How does an antibody grip a surface crowded with lysines and glutamines? These side chains are long, flexible and comfortable in water, so a partner must repay the cost of burying them. That was the problem posed by a putative RelE-like toxin protein from Escherichia coli, where such residues shared a helical face and a neighbouring strand with a few nonpolar ones.

Target sequence: MRYQVKFREDALKEWQKLDKAIQQQFAKKLKKCCDNPHIPSAKLRGIKDCYKIKLRASGFRLVYQVIDEQLIIAVVAVGKRERSDVYNLASERMR

Starting antibody Fv: VH: QVQLQESGPGLVKPSQTLSLTCSFSGFSLTNSRYDVGWIRQPSGKGLEWLAYIDNNDNTNYNPSLKSRLTISKDTSKNQVSLKITSVTAADTAVYFCARSFNLAVDYWGQGTLVTVSS VL: DIQMTQSTSSLSASVGDRVTITCRASQRIAFSLAWYQQKPGKAVKLLIYYAFILMSGVPSRFSGSGSGTDYTLTISSLQQEDFATYFCQQLLGSTGTFGQGTKLEIK

The predicted pose of the binder on its target:
Amino acid sequence: MRYQVKFREDALKEWQKLDKAIQQQFAKKLKKCCDNPHIPSAKLRGIKDCYKIKLRASGFRLVYQVIDEQLIIAVVAVGKRERSDVYNLASERMR
Amino acid sequence: QVQLQESGPGLVKPSQTLSLTCSFSGFSLTNSRYDVGWIRQPSGKGLEWLAYIDNNDNTNYNPSLKSRLTISKDTSKNQVSLKITSVTAADTAVYFCARSFNLAVDYWGQGTLVTVSS
Amino acid sequence: DIQMTQSTSSLSASVGDRVTITCRASQRIAFSLAWYQQKPGKAVKLLIYYAFILMSGVPSRFSGSGSGTDYTLTISSLQQEDFATYFCQQLLGSTGTFGQGTKLEIK
């Protein structure tokens, strides 16, 4: 793997509230991102170097930041989709 | 800051009951997803979980030791206790209090040595 | 019950070395694995969560990898403070069984 996954402290608390099945689905997708985290179709507008992962069946979303200098994928926020709450949290955390 | 502190007798005679108490601070079991429990490590050997208890009083015991173990909590005192009945020399170990979420142990106590000897 | 095997009980290395410690599960565990560091006189420290997630405050020289039944912990450039015993733990079952540990010693 070229990149390592880390969690911001607030994002780790959100992760710990997820059911095991949801955590495993995100973990699989995050592992794939470690080889190439710059996925153009997943890039968020308005939040520098941030990307989204969606779990379509469950409605959960995760935002990660790519820190190329350190080869880190930093999970910024994770939660269930309810009117962009996860993206708003990510924007606030990235200011 | 999360802290866990074990308290125990140090020395226990064979056939007696070993009683351990964990006092913790920096979190509460009330309305939390944390479990608190006990892991032991005999000298020169690996780690063995013993029991844990969650916020809803659900208990989980190591099946090979289940008949000898009792875990309980006192939420108002932030304490979790373990009793092991009918101890033998095989129960000599360092005993750790552990906080976990989904089985992963994110905070450990320093451990307390219990020796079972005549 | 899921058994965790660390086939190497002791490993000798020097400061600056790249070190890899392996752990095998008796069945597929879908990344549900943690890595711990144990030093004498110190509290055990959780290093890696869900096979590859680095815990806060853990140096970036630590990394986790693997899938299915086979998992590894890697230290990319060994430091003096990294000499310790390392344990894996499965997180899938109702019990969280541990590997036997791998002691990392100064060469």
């Amino acid at each position: 793997m070229r990149y390592q996954v880390k969690f911001r402290e607030d994002a780790l608390k959100e992760w710990q509230k997820l059911d095991k099945a949801i955590q495993q689905q995100f973990a699989k997708k995050l592992k794939k991102c470690c080889d190439n985290p710059h996925i153009p179709s997943a890039k968020l507008r308005g939040i520098k170097d941030c990307y989204k992962i969606k779990l379509r069946a469950s409605g959960f979303r995760l935002v990660y930041q790519v820190i190329d200098e350190q080869l880190i994928i930093a999970v910024v926020a994770v939660g269930k989709r309810e009117r962009s709450d996860v993206y708003n949290l990510a924007s606030e955390r990235m200011r | 800051q999360v802290q866990l502190q074990e308290s125990g007798p140090g020395l226990v005679k064979p056939s007696q009951t070993l009683s351990l108490t964990c006092s913790f601070s920096g979190f509460s079991l009330t309305n939390s997803r944390y479990d608190v429990g006990w892991i032991r490590q005999p000298s020169g050997k690996g780690l063995e979980w013993l029991a844990y208890i969650d916020n809803n009083d659900n208990t989980n015991y190591n099946p090979s030791l289940k008949s000898r173990l009792t875990i309980s909590k006192d939420t108002s005192k932030n304490q979790v206790s373990l009793k092991i009945t009918s101890v033998t020399a095989a129960d000599t170990a360092v005993y750790f209090c552990a906080r976990s979420f989904n089985l992963a142990v994110d905070y450990w106590g320093q451990g307390t040595l219990v020796t079972v000897s005549s | 019950d899921i058994q965790m095997t660390q086939s190497t009980s002791s490993l000798s290395a020097s400061v600056g070395d790249r070190v890899t410690i392996t752990c095998r599960a008796s069945q597929r565990i879908a990344f549900s694995l943690a890595w711990y560091q144990q030093k004498p006189g110190k509290a055990v420290k959780l290093l890696i969560y869900y096979a590859f997630i680095l815990m806060s405050g853990v140096p970036s020289r630590f990394s986790g990898s693997g899938s299915g039944t086979d998992y590894t912990l890697t230290i990319s450039s060994l430091q003096q403070e990294d000499f310790a015993t390392y344990f894996c733990q499965q997180l899938l079952g109702s019990t969280g069984t541990f590997g036997q540990g791998t002691k990392l010693e100064i060469k």

Every structure and outcome here was computed, and none was measured. H: and L: mark the antibody's heavy and light chains, each numbered sequentially, while target residues carry no prefix. Each variant was made from, and compared with, the best design so far, called the template.

## Variant 1

H:S32G changed a serine with no steady partner, and L:S32D changed one that hydrogen-bonded to the target's Q24. Predicted affinity was far lower, and neither change was kept. The model could not place the antibody reliably, leaving no contacts to explain the loss.

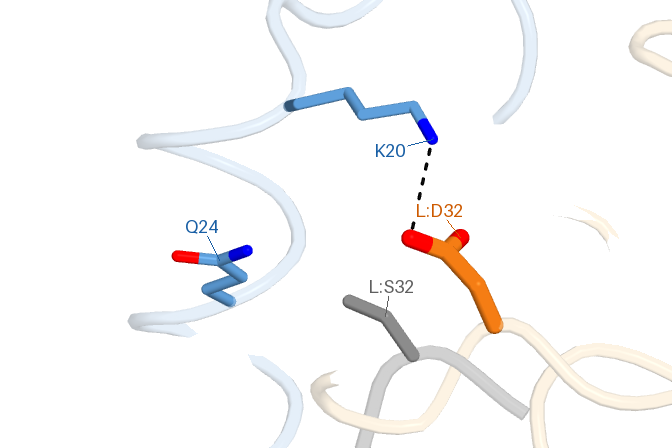
L:S32D is shown near target K20 and Q24, with the old side chain gray, the new one orange and target residues blue. In every panel, a dashed line is a polar contact in that particular model; some don't hold up in repeat predictions, and the text doesn't count them.

## Variant 2

H:R33E and H:N102E put glutamates where the old residues had rested against K17 and K20, respectively. The pair was predicted to be very harmful and was dropped. No dependable complex emerged. Acids beside lysines look attractive, but exposed salt bridges may not repay the water they displace.

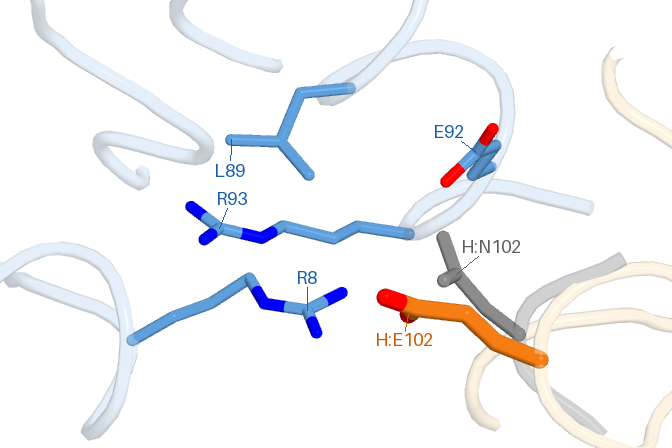
H:N102E is shown with the old binder laid onto the new pose, beside target R8, L89, E92 and R93.

## Variant 3

H:R33V, H:F101W and L:L54F came together. The arginine had touched K17 and the phenylalanine Q16, while the leucine lay against K6 and made a backbone hydrogen bond to V5. The predicted effect was negative, so the template stood.

H:V33 met Q16 and K17, H:W101 stayed on Q16, and L:F54 added Q4. Elsewhere, however, the light chain lost packing contacts with W15, Q23 and K28, suggesting a costly shift in fit.

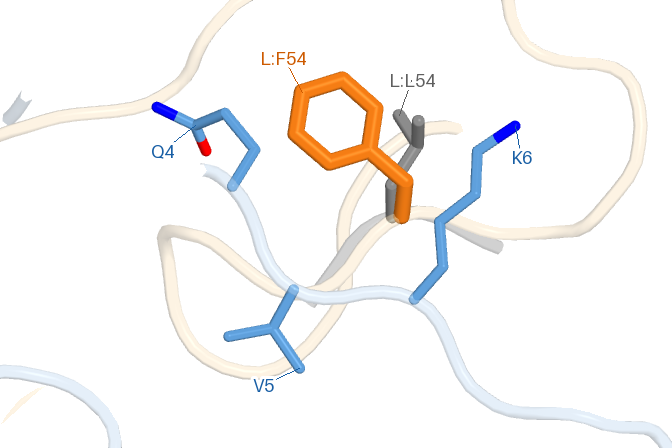
L:L54F is shown beside target Q4, V5 and K6.

## Variant 4

L:S32D was now made alone, replacing the hydroxyl that bonded to Q24. It was predicted to weaken binding and was set aside. Aspartate still bonded to Q24, and contacts even appeared elsewhere, so the contacts did not explain the result. Partly burying a charge may have cost more than the bond returned.

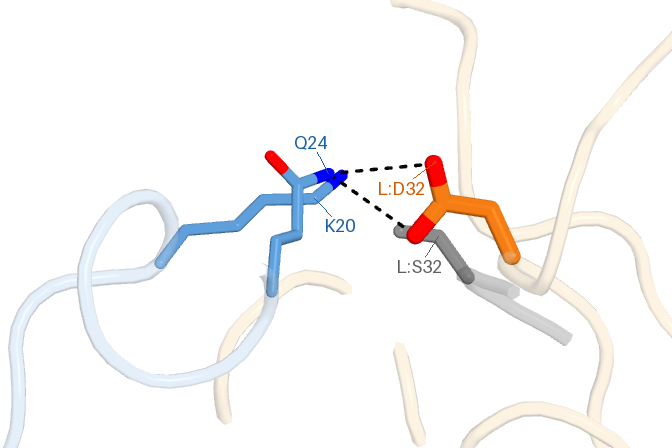
L:S32D is shown with target K20 and Q24.

## Variant 5

H:N102E, L:F31I and L:L92N altered an asparagine against K20, a ring lying on K28 and K31, and a leucine that grazed K20 and Q24. By the model, this variant was less likely to bind, and it went no further. Its placement was too uncertain to interpret. H:N102E had now featured in two losses, though never alone.

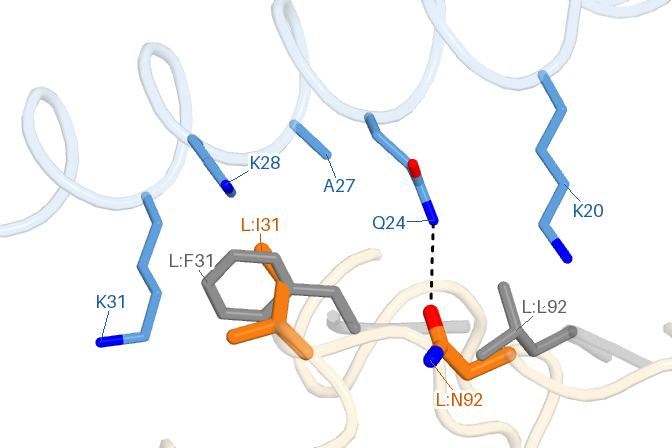
L:F31I and L:L92N are shown among target K20, Q24, A27, K28 and K31.

## Variant 6

H:N102T, L:F31L and L:L54F revisited the asparagine at K20, the ring on K28 and K31, and the leucine along V5 and K6. Predicted affinity was higher, and all three entered the template.

H:T102 stayed on K20, and L:L31 reached A27 as well as both lysines. L:F54 retained the V5 bond and spanned Q4 and K6. Alternate side chains on a strand point the same way, so a broad ring could plausibly cover both. Yet L:L54F had also been in variant 3, and no single change could claim the gain.

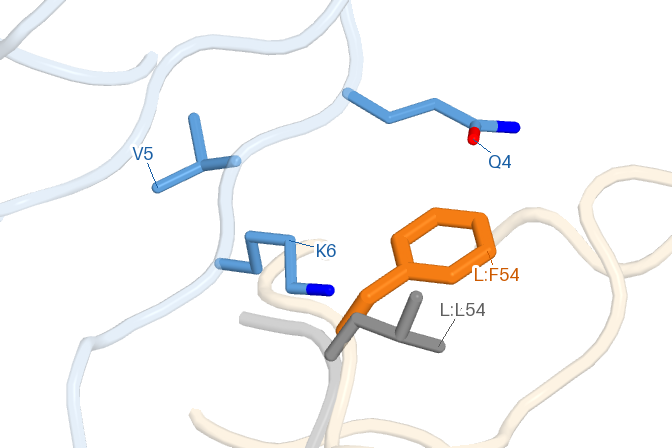
L:L54F is shown along target Q4, V5 and K6.

## Variant 7

H:S32G removed a side chain with no lasting target contact, while L:L91Q replaced a leucine that only brushed K20. Together they were predicted to be helpful, and both were carried forward.

L:Q91 made a backbone hydrogen bond to K20, whereas H:G32 still had no partner. The benefit may have come from how the loops settled. Evidently the glycine from variant 1 was tolerable in different company.

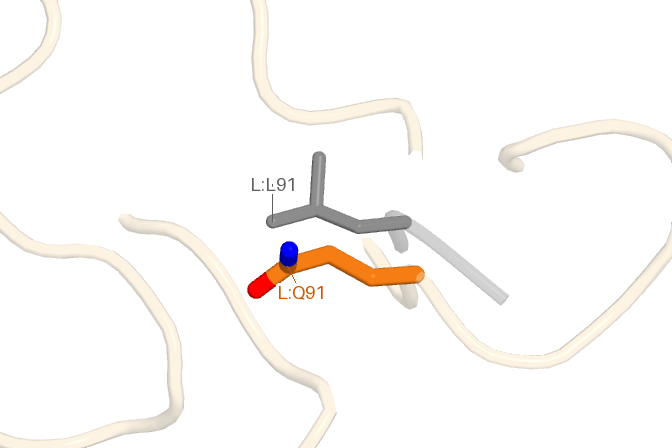
L:L91Q is shown with no target residue near enough to draw.

## Variant 8

H:Y34H exchanged a tyrosine at the very edge of Q16 for histidine. This single change was predicted to strengthen binding and joined the template. Histidine both packed against Q16 and hydrogen-bonded to it, perhaps because the smaller ring placed a polar atom at a better distance from the amide in this setting.

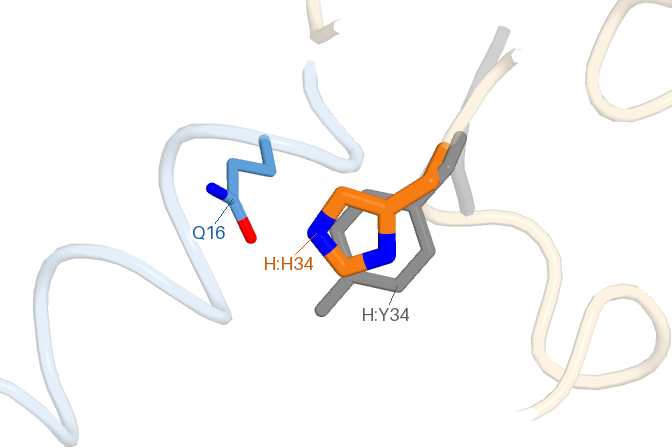
H:Y34H is shown next to target Q16.

## Variant 9

Next came L:S32A, L:Y50L and L:I53F. The serine had bonded to Q24, and the isoleucine had sat on V5 and F7. The tyrosine had covered W15, Q23, Q24 and A27, with a hydrogen bond to Q23. The predicted effect was strongly negative, and all three were discarded.

Both hydrogen bonds vanished, and L:L50 retained only W15. L:F53 spread onto W15, A27 and L30, but extra nonpolar contact apparently could not make up for leaving the two glutamines without those partners.

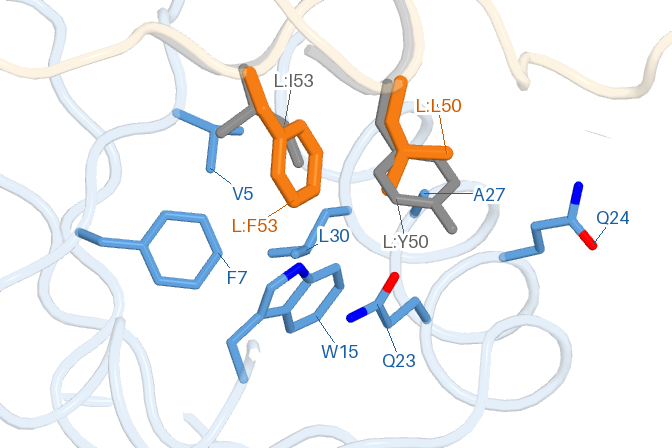
L:Y50L and L:I53F are shown with target V5, F7, W15, Q23, Q24, A27 and L30.

## Variant 10

L:F52L removed a ring that touched V5, A27, L30, K31 and C34. Alongside it, L:L92N replaced a leucine making a backbone hydrogen bond to K20. The model judged this variant more likely to bind, and it became the template.

L:N92 kept the K20 bond and added one to Q24, as suits an amide facing an amide. L:L52 touched only V5 and K31, but neighbouring L:I53 regained W15. The new bond, a closer fit around the smaller residue, or both may have outweighed the loss of H:H34's grip on Q16.

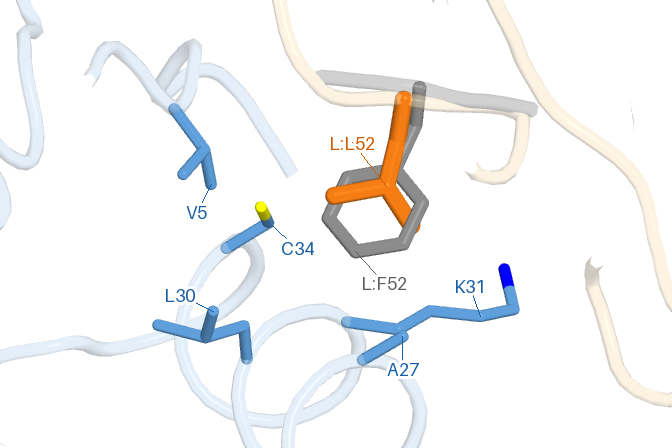
L:F52L is shown against target V5, A27, L30, K31 and C34.

## Variant 11

L:S32Q lengthened the side chain bonded to Q24 while keeping it neutral and polar. Predicted affinity was lower, so serine stayed. Glutamine lost the hydrogen bond and merely skimmed K20 and Q24. It was probably too long to aim its amide at so close a partner.

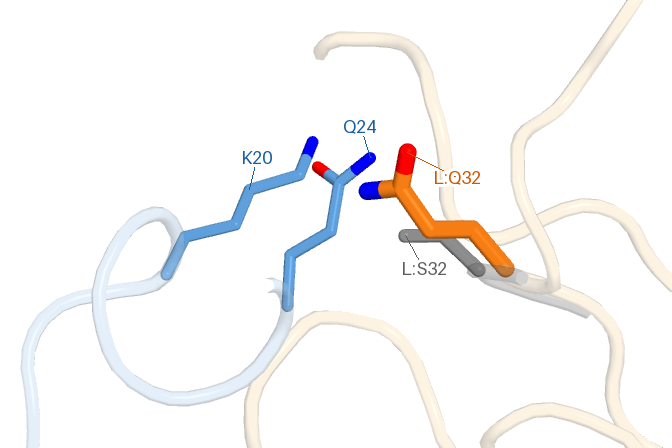
L:S32Q is shown near target K20 and Q24.

## Variant 12

H:H34Y restored tyrosine where histidine now scarcely reached Q16, and L:F54Y added a hydroxyl to the ring over Q4 and K6. The pair was predicted to be harmless but offered no clear gain, and the template was unchanged.

H:Y34 packed against and bonded to Q16, while L:Y54 preserved the strand contacts. Either ring may have served at each position by this stage, although opposing effects could have cancelled.

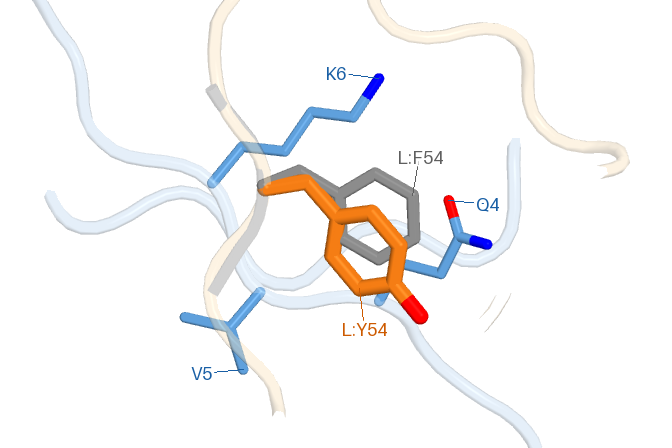
L:F54Y is shown beside target Q4, V5 and K6.

## Variant 13

L:A30G and L:S32G stripped away a methyl group touching Q24 and the side chain bonded to it, while L:F54L shrank the residue over Q4 and K6. The combination was predicted to weaken binding greatly and was rejected. No trustworthy arrangement was found. Two glycines may have loosened the loop just as the strand lost its aromatic cover.

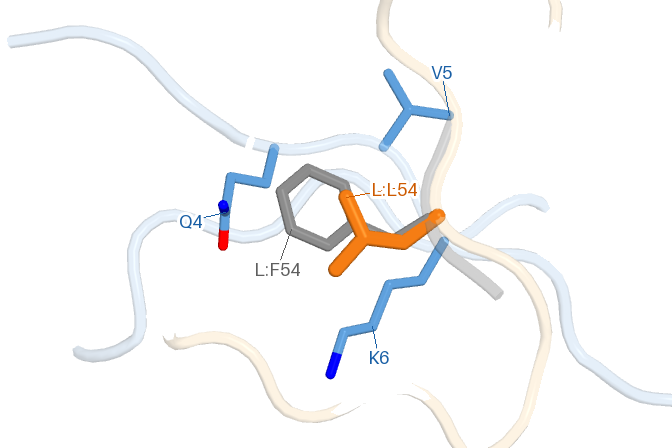
L:F54L is shown with target Q4, V5 and K6.

## Variant 14

H:N31Q extended a residue in marginal contact with K17, and L:I53V shortened one nestled among V5, F7 and W15. By the model, this variant was far less likely to bind, and neither change survived.

H:Q31 found no steady partner, L:V53 fell short of W15, and H:R33 traded its K13 contact and Q16 bond for L18 and D19. A gap in the nonpolar patch was a plausible cause, but variant 6 had improved despite losing the same W15 contact, so the heavy-chain shift may also have mattered.

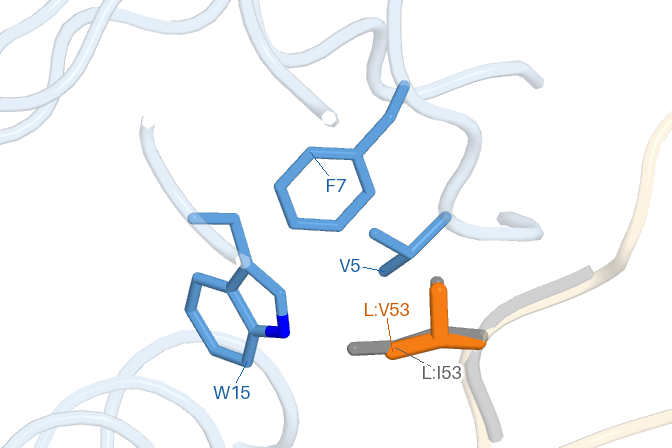
L:I53V is shown among target V5, F7 and W15.

## Variant 15

H:R33N replaced an arginine that stretched across K13, Q16 and K17 and hydrogen-bonded to Q16. The predicted effect was slightly negative, and arginine remained. Asparagine still touched Q16 and K17 but lost K13 and the bond. Reach seemed modestly useful here, and a renewed bond from H:H34 to Q16 may have softened the loss.

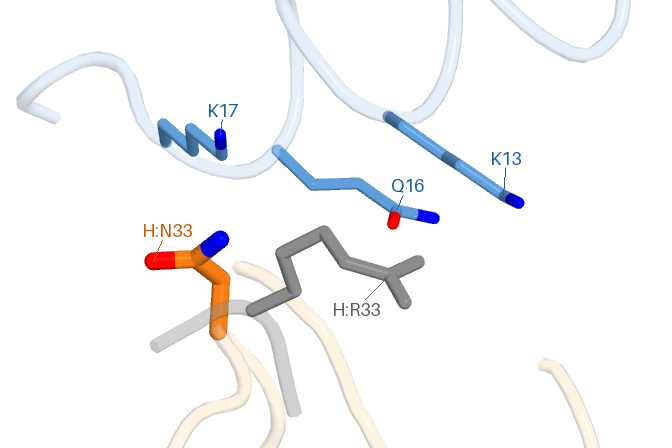
H:R33N is shown near target K13, Q16 and K17.

## What the target asked for

The best design was variant 10, with far higher predicted affinity than the start and a confidently modelled interface. It carried H:S32G, H:Y34H, H:N102T, L:F31L, L:F52L, L:L54F, L:L91Q and L:L92N.

Final sequence: VH: QVQLQESGPGLVKPSQTLSLTCSFSGFSLTNGRHDVGWIRQPSGKGLEWLAYIDNNDNTNYNPSLKSRLTISKDTSKNQVSLKITSVTAADTAVYFCARSFTLAVDYWGQGTLVTVSS VL: DIQMTQSTSSLSASVGDRVTITCRASQRIALSLAWYQQKPGKAVKLLIYYALIFMSGVPSRFSGSGSGTDYTLTISSLQQEDFATYFCQQQNGSTGTFGQGTKLEIK

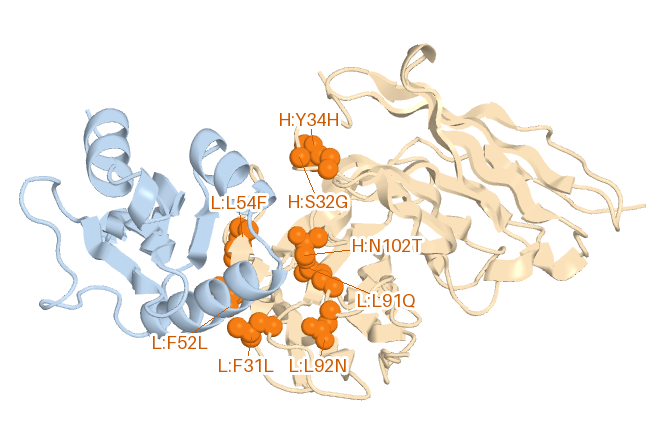
The whole final complex is shown with the target pale blue, the binder pale orange and side chains differing from the start as orange spheres.

The predictions favored an interface carried mainly by the light chain. Its nonpolar centre placed L:I53 on V5, F7 and W15, with L:Y49 and L:Y50 also against W15. Leucines suited L:31 and L:52, near K31, and an aromatic ring suited L:54, covering Q4 and K6 while its backbone paired with V5. These preferences mostly rested on changes made in groups.

Around that centre, the model preferred neutral hydrogen-bonding partners of fitting length: L:Y50 and H:T102 for Q23, and L:S32 and L:N92 for Q24. K20 was held through backbone hydrogen bonds with L:Q91, L:N92 and L:G93, while Q16 met the ring of H:F101 and the long side chain of H:R33.

The clearest thing to avoid was charge or extra length at L:S32. Combinations that removed hydroxyls at L:32 or L:50, resized L:I53, or introduced glutamates opposite the lysines also fared poorly. On this lysine-rich surface, the predictions favored close fit and well-placed neutral groups over added negative charge.